Student: Which surface of the target, a bacterial Dabb family protein, does this nanobody cover? Here are the sequences.

Target: MLTHVVFFKLIDHSPSGAAEVRDHILALRDQIPQLRHLEAGVDVVRSERSWDVALLARFDDRAGLDAYAVHPAHVAFAEWLGPRRERSCVVDYESP

Starting nanobody: EVQLVESGGGLVQAGGSLRLSCVASGITIRGLRLAWYRQPPGNERDWVATIYRRSTAYADSVKGRFTVSRDNAKNTLYLQMNSLEPEDTATYYCWDIDNDIWGQGTLVTVSS

The two are predicted to dock like this:
């Protein structure tokens, strides 16, 4: 099982701007066969260390992640997100 | 400065072939998600193909005719275009998805 965790910093980090990104992430849920689990949320603590939106996705293995990365629905999301994202960071880890 | 520079476009007859190149400078393409897009005259930009590691995906309109590949040693992304049709006429762009960087484009014109 591979878990893909991404944090986003957004240009528009208002509550409505962050919610819009979360909703676009969640729209991927039924479009990509390799997605075993998809979760997204807007940060509610808003500390100095906080990012704006988190994404958590799970795949069977690294091949599933790679298929997701090139999938047309994900690429369309990435194109939409590009001008809205300031930066992102990612952790990909395996678990039994 | 990070740059992507497309080349290899030109005028070709229907049924012909072209190979487009996208040379990256200021960044290494190894491990990046990379894509080709195209913009037909007077139309919106359309997705063509994506490559990440060993995985590729193609728009239905180009499957079986176009092949995306990369050469990490030359820091170059390629698009091999075969069996070209007039509908393939467009400016072709490479895109570094991870850094949201676009090339300047190269024009492909397919005459009947």
């Amino acid at each position: 099982m591979l878990t893909h965790v991404v944090f986003f910093k957004l240009i528009d980090h208002s509550p409505s701007g962050a919610a819009e990104v979360r909703d676009h992430i969640l729209a991927l849920r039924d479009q990509i066969p390799q997605l075993r689990h998809l979760e997204a949320g807007v940060d509610v603590v808003r500390s100095e260390r906080s990012w704006d939106v988190a994404l958590l996705a799970r795949f069977d293995d690294r091949a599933g992640l790679d298929a997701y990365a090139v999938h047309p629905a994900h690429v369309a999301f990435a194109e939409w997100l590009g001008p809205r994202r300031e930066r992102s960071c990612v952790v990909d880890y395996e678990s039994p | 400065e990070v740059q992507l520079v497309e080349s290899g476009g030109g005028l070709v007859q229907a049924g012909g072939s072209l190979r487009l190149s996208c040379v990256a400078s200021g960044i290494t393409i190894r491990g990046l998600r990379l894509a080709w897009y195209r913009q037909p005259p007077g139309n919106e930009r359309d997705w063509v193909a994506t490559i990440y590691r060993r995985s590729t995906a193609y728009a239905d309109s180009v499957k079986g005719r176009f092949t995306v590949s990369r050469d990490n040693a030359k820091n170059t992304l390629y698009l091999q275009m075969n069996s070209l049709e007039p509908e393939d006429t467009a400016t072709y762009y490479c895109w570094d998805i991870d850094n949201d960087i676009w090339g300047q484009g190269t024009l492909v014109t397919v005459s009947s």

Tutor: It covers a mostly helical patch. Numbering sequentially along each chain, with no antibody scheme, the target offers a nonpolar middle of Ala69, Val70, Pro72, Val75 and Ala78. Arg62 and Asp66 lie toward one end, and Glu79, Gly82 and the loop residue Arg85 toward the other. The nanobody meets this patch with all three CDR loops and the framework residues Tyr37 and Trp47. Binding has not been measured: every structure and outcome here comes from a computer prediction.

Student: With the starting nanobody as the baseline, what does isoleucine 97 to asparagine do in CDR3?

Tutor: It is predicted to impair binding severely. Ile97 only grazes the target's Ala78 and Arg85, yet with asparagine there is no reliable placement of the nanobody. Such light contact hardly explains the loss, though the hydrophobic side chain may help support the loop.

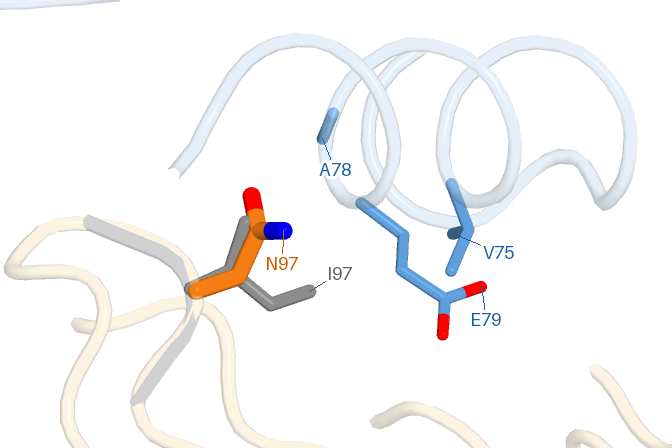
Isoleucine 97 to asparagine, laid onto the baseline pose near target Val75, Ala78 and Glu79, with the old side chain gray, the new one orange and target residues blue. Dashes in these pictures mark polar contacts in a single prediction; the text goes by what most predictions agree on, which may be fewer bonds.

Student: And aspartate 100 to glutamate, in the same loop?

Tutor: The prediction is that it impairs binding. Asp100 rests against the target's Gly82. Glutamate keeps that contact and reaches target Arg85 to form a salt bridge, while the binder's Ile97 settles against target Val75. The contacts don't explain the decline, but they show that a new salt bridge need not make a better design.

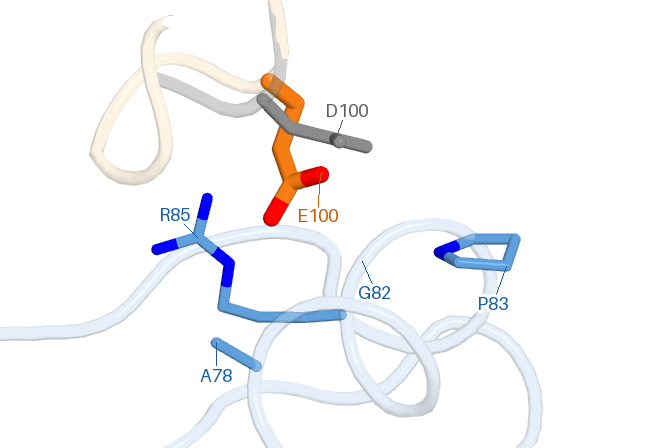
Aspartate 100 to glutamate, with target Ala78, Gly82, Pro83 and Arg85.

Student: What about arginine 53 to threonine, in CDR2?

Tutor: That swap is predicted to impair binding greatly. Arg53 makes a salt bridge with the target's Asp66, despite lying near the like charge of target Arg62. With short, neutral threonine, the nanobody takes a different pose, where Thr53 hydrogen-bonds to target Glu79. The bridge probably helps fix the original orientation.

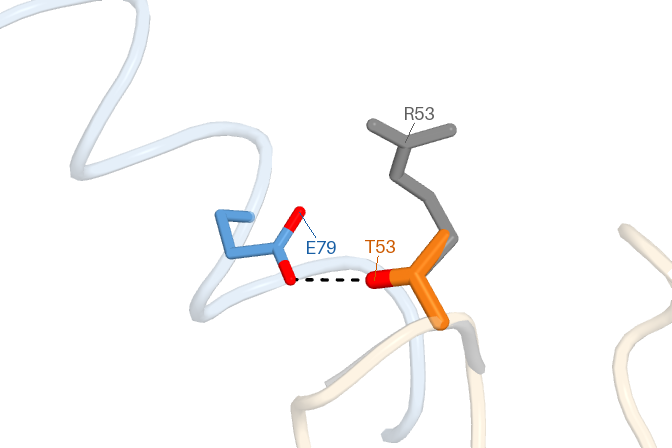
Arginine 53 to threonine, with the old binder laid onto the new pose beside target Glu79.

Student: How does isoleucine 97 to threonine fare?

Tutor: It too is predicted to impair binding severely. The light touch on target Ala78 and Arg85 gives way to an uncertain pose. Threonine keeps isoleucine's branching but, like asparagine, is smaller and more polar, which suggests that the position needs nonpolar bulk.

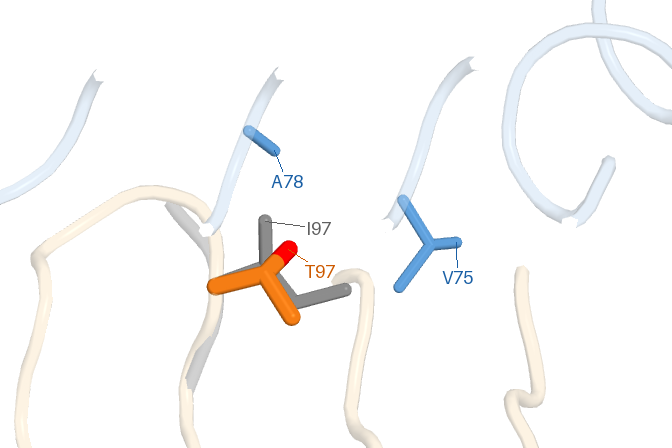
Isoleucine 97 to threonine, laid onto the baseline pose near target Val75 and Ala78.

Student: What happens with serine 55 to glycine?

Tutor: This design is predicted to impair binding sharply. Ser55 in CDR2 fits against the target's Asp66 and Val70, and with glycine no convincing complex emerges. Losing the side chain removes that fit and may also leave the loop too flexible.

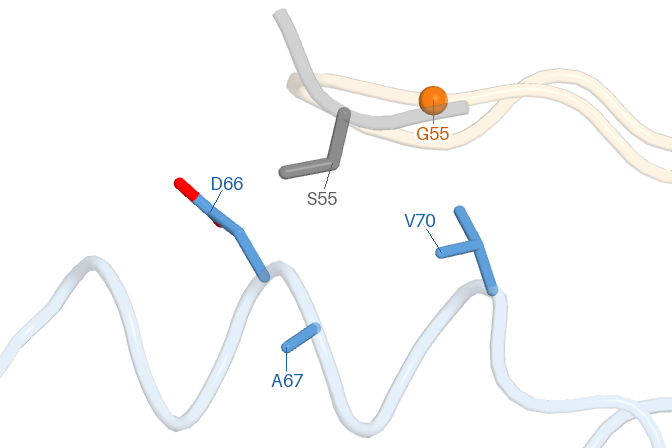
Serine 55 to glycine, with target Asp66, Ala67 and Val70.

Student: And its neighbor, threonine 56 to aspartate?

Tutor: Predicted binding is essentially unchanged. Either side chain just brushes the target's Val70, so the new charge probably stays in water. The binder's Arg33 picks up packing against target His74 without evident benefit, and the baseline keeps threonine.

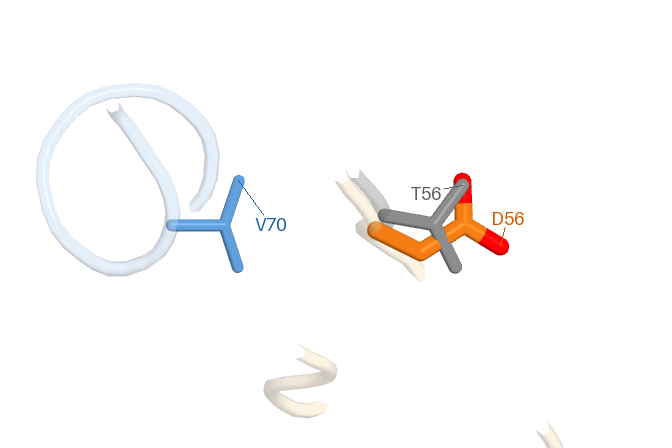
Threonine 56 to aspartate, with target Val70.

Student: What does arginine 54 to serine do?

Tutor: It is predicted to improve binding. Neither side chain at this CDR2 position makes lasting contact with the target, so the contacts offer no explanation. Removing a positive charge beside the binder's Arg53 might help the loop settle, but that is conjecture. Ser54 joins the baseline.

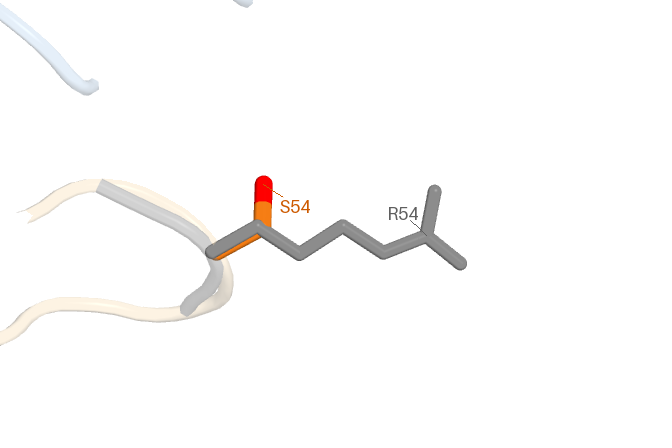
Arginine 54 to serine, with no target residue near enough to be drawn.

Student: On that baseline, how about threonine 50 to valine?

Tutor: The swap is predicted to impair binding. Thr50 in CDR2 nestles against the target's Val70 and Val75, and valine does the same. Trading a hydroxyl for a methyl would seem to suit those nonpolar neighbors, so the hydroxyl may have a role that these contacts don't reveal.

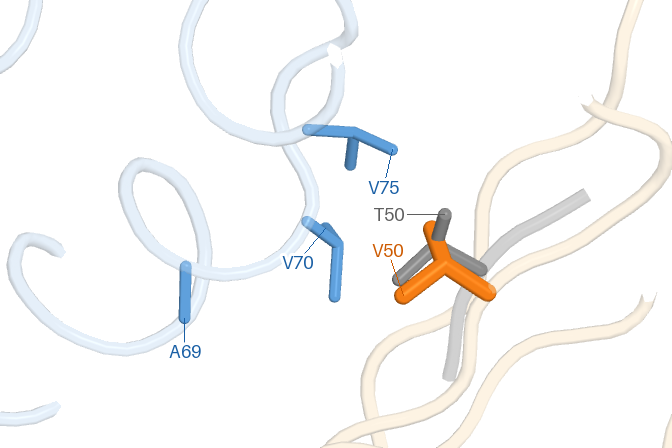
Threonine 50 to valine, with target Ala69, Val70 and Val75.

Student: What comes of serine 55 to histidine?

Tutor: Histidine is predicted to impair binding, though less drastically than glycine. It retains serine's contacts with target Asp66 and Val70 and adds Ala67. Taking both swaps together, I infer that the spot wants a small side chain: a ring may crowd it, while glycine supplies too little.

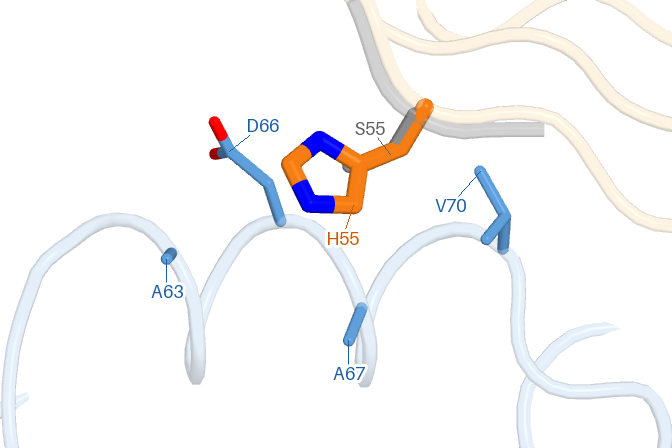
Serine 55 to histidine, with target Ala63, Asp66, Ala67 and Val70.

Student: And aspartate 100 to histidine?

Tutor: This is also predicted to impair binding. The ring lies against the target's Gly82, as aspartate does, and extends to Pro83. It gives up a negative charge near target Arg85, but charge cannot be the whole story, since glutamate keeps it and also falls short.

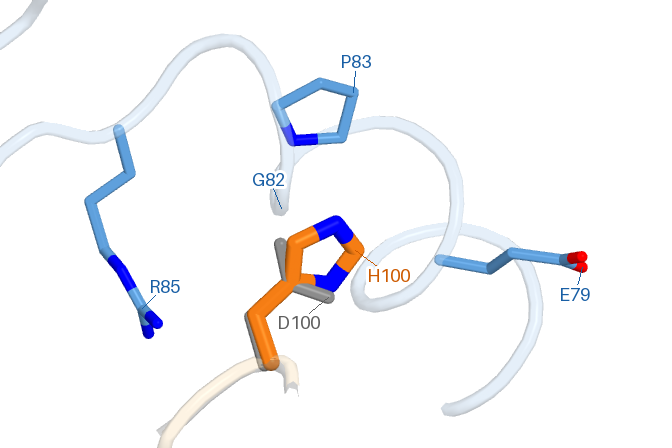
Aspartate 100 to histidine, with target Glu79, Gly82, Pro83 and Arg85.

Student: What about aspartate 100 to leucine?

Tutor: Again, the swap is predicted to impair binding. Leucine keeps the contact with target Gly82 and leans on Arg85, and the binder's Trp47 gains contact with target Val75. Acidic, aromatic and aliphatic replacements all touch more of the target without helping. Aspartate's compact, polar shape may suit the loop itself.

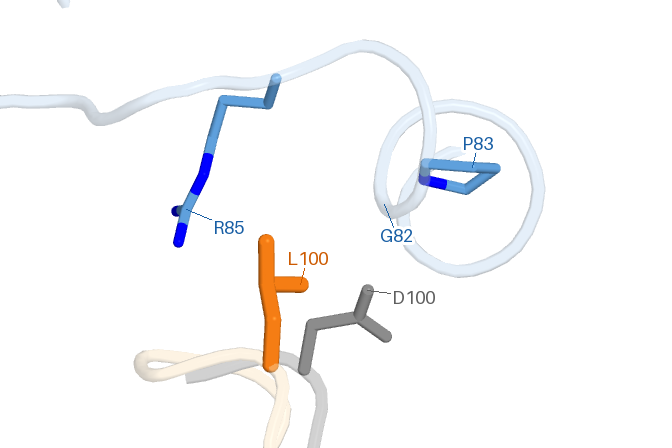
Aspartate 100 to leucine, with target Gly82, Pro83 and Arg85.

Student: How does threonine 50 to tyrosine turn out?

Tutor: It is predicted to impair binding heavily. Where threonine sits against target Val70 and Val75, tyrosine yields no dependable pose. Its ring is probably too large for the space between the proteins.

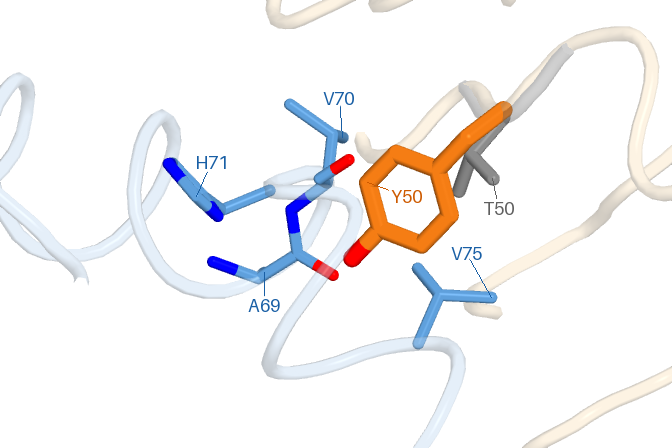
Threonine 50 to tyrosine, laid onto the baseline pose near target Ala69, Val70, His71 and Val75.

Student: And tyrosine 52 to leucine?

Tutor: Here the prediction is that binding is greatly impaired. Tyr52 in CDR2 lies against the target's Asp66 and Ala69, and with leucine the nanobody's position becomes uncertain. A broad, flat ring may cover this stretch of helix in a way that a branched chain cannot.

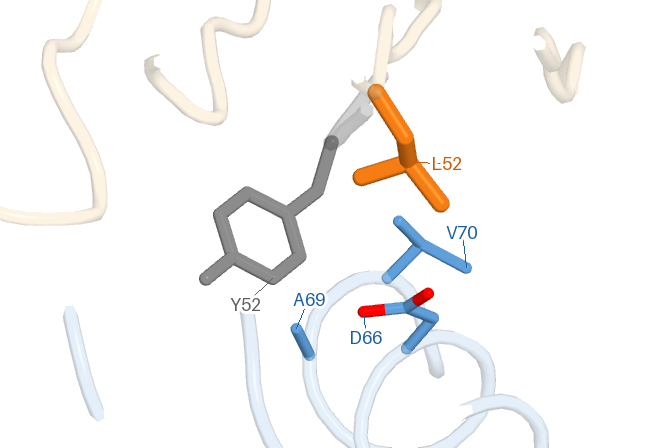
Tyrosine 52 to leucine, with target Asp66, Ala69 and Val70.

Student: What does threonine 50 to isoleucine do?

Tutor: Isoleucine is predicted to impair binding markedly. It still meets target Val70 and Val75, but the binder's Tyr37 loses its own contact with Val75. Extra bulk may be nudging the surfaces apart. Valine, close to threonine in size, costs less than isoleucine or tyrosine, so both size and the hydroxyl appear to matter.

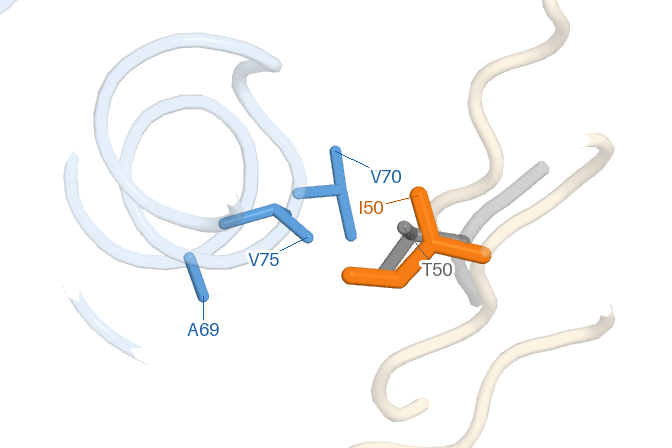
Threonine 50 to isoleucine, with target Ala69, Val70 and Val75.

Student: In CDR1, what about arginine 33 to isoleucine?

Tutor: That design is predicted to improve binding. In the current baseline, Arg33 rests against the target's Ala69. Isoleucine preserves the contact, and the binder's Trp47 gains one with target Val75. A compact hydrocarbon plausibly suits alanine better than a long, charged chain does. The Trp47 contact is no guarantee by itself, since it also appears with Leu100. The baseline now carries Ile33 along with Ser54.

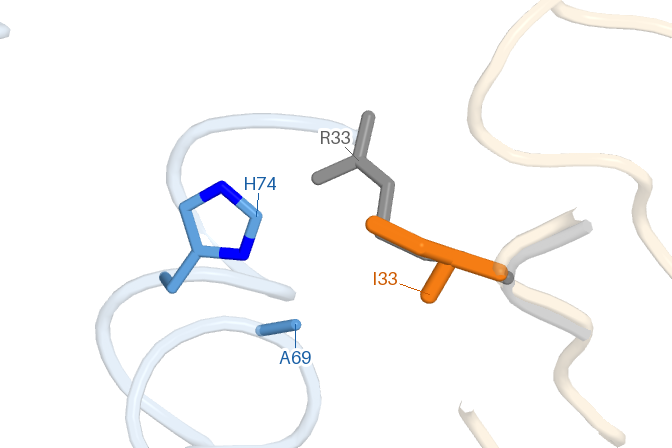
Arginine 33 to isoleucine, with target Ala69 and His74.

Student: What follows from asparagine 99 to aspartate?

Tutor: Binding is predicted to stay about the same. Both side chains at this CDR3 position only skim the target's Arg85, perhaps too loosely for an opposite charge to pay off. Asn99 stays.

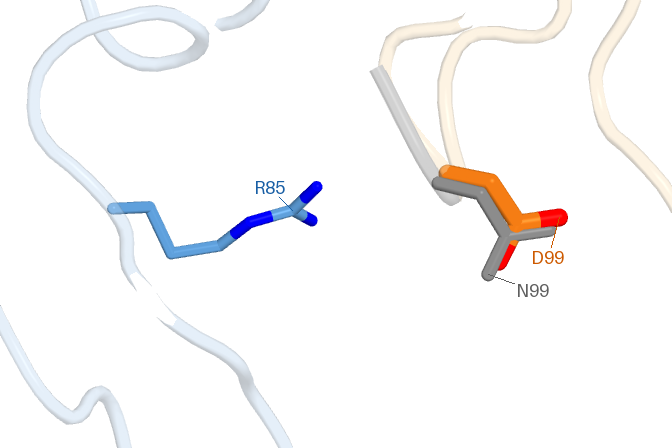
Asparagine 99 to aspartate, with target Arg85.

Student: And alanine 57 to serine?

Tutor: It makes little difference to predicted binding. Serine keeps alanine's contact with the target's Val70 and adds a hydrogen bond to that residue's backbone. The bond may only repay the cost of pulling the hydroxyl out of water, and the baseline retains Ala57 in CDR2.

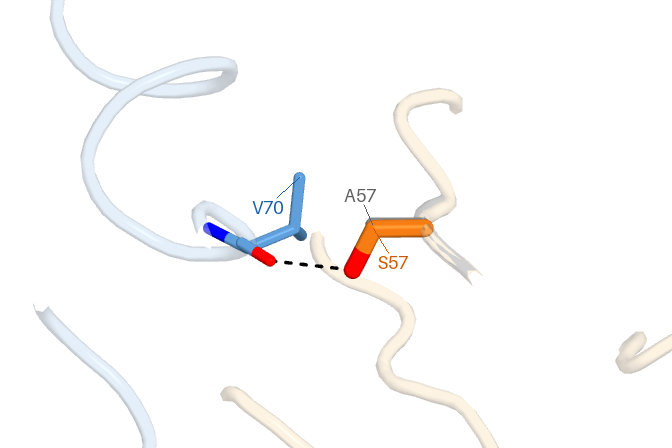
Alanine 57 to serine, with target Val70.

Student: Which design is best overall?

Tutor: The one combining arginine 54 to serine with arginine 33 to isoleucine. It is predicted to improve binding greatly over the start, and its interface is modelled with confidence.

Final nanobody: EVQLVESGGGLVQAGGSLRLSCVASGITIRGLILAWYRQPPGNERDWVATIYRSSTAYADSVKGRFTVSRDNAKNTLYLQMNSLEPEDTATYYCWDIDNDIWGQGTLVTVSS

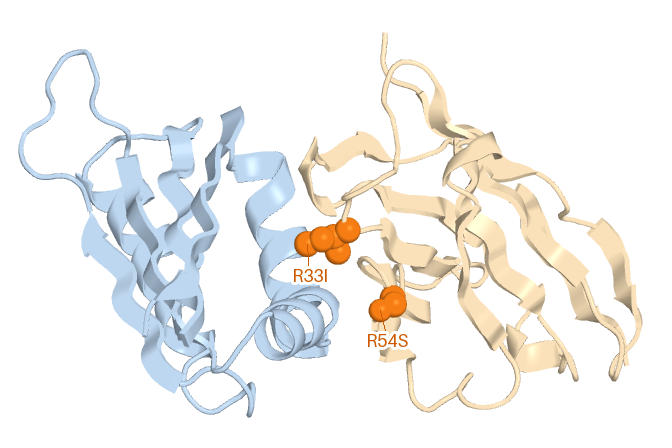
The whole final complex, with the target pale blue, the binder pale orange and the side chains that differ from the start as orange spheres.

Student: So what does this target want from a binder?

Tutor: The predictions favor a close fit over the nonpolar middle, with polar contacts at either end. On the binder, that means hydrophobic Ile33 against target Ala69, small Thr50 with its hydroxyl against Val70 and Val75, and nonpolar Ile97, which meets Val75 in the final design. Toward target Asp66, they favor aromatic Tyr52, small Ser55 and the salt bridge from Arg53. Nearby, binder position 54 does better with serine than arginine, and at the other end short Asp100 is preferred against target Gly82.

Other binder residues contribute contacts but are untested by swaps. Trp47 covers target Pro72 and Val75, Trp95 meets Ala78 and Glu79, Tyr37 hydrogen-bonds to Glu79, and Asp98 makes a backbone hydrogen bond with Arg85.

Binder positions 56, 57 and 99 tolerate the modest swaps tried. The predictions argue against extra bulk at 50, 55 or 100, glycine at 55, small polar residues at 97, and giving up the ring at 52 or the arginine at 53. On this surface, an added contact is not enough reason to keep a swap.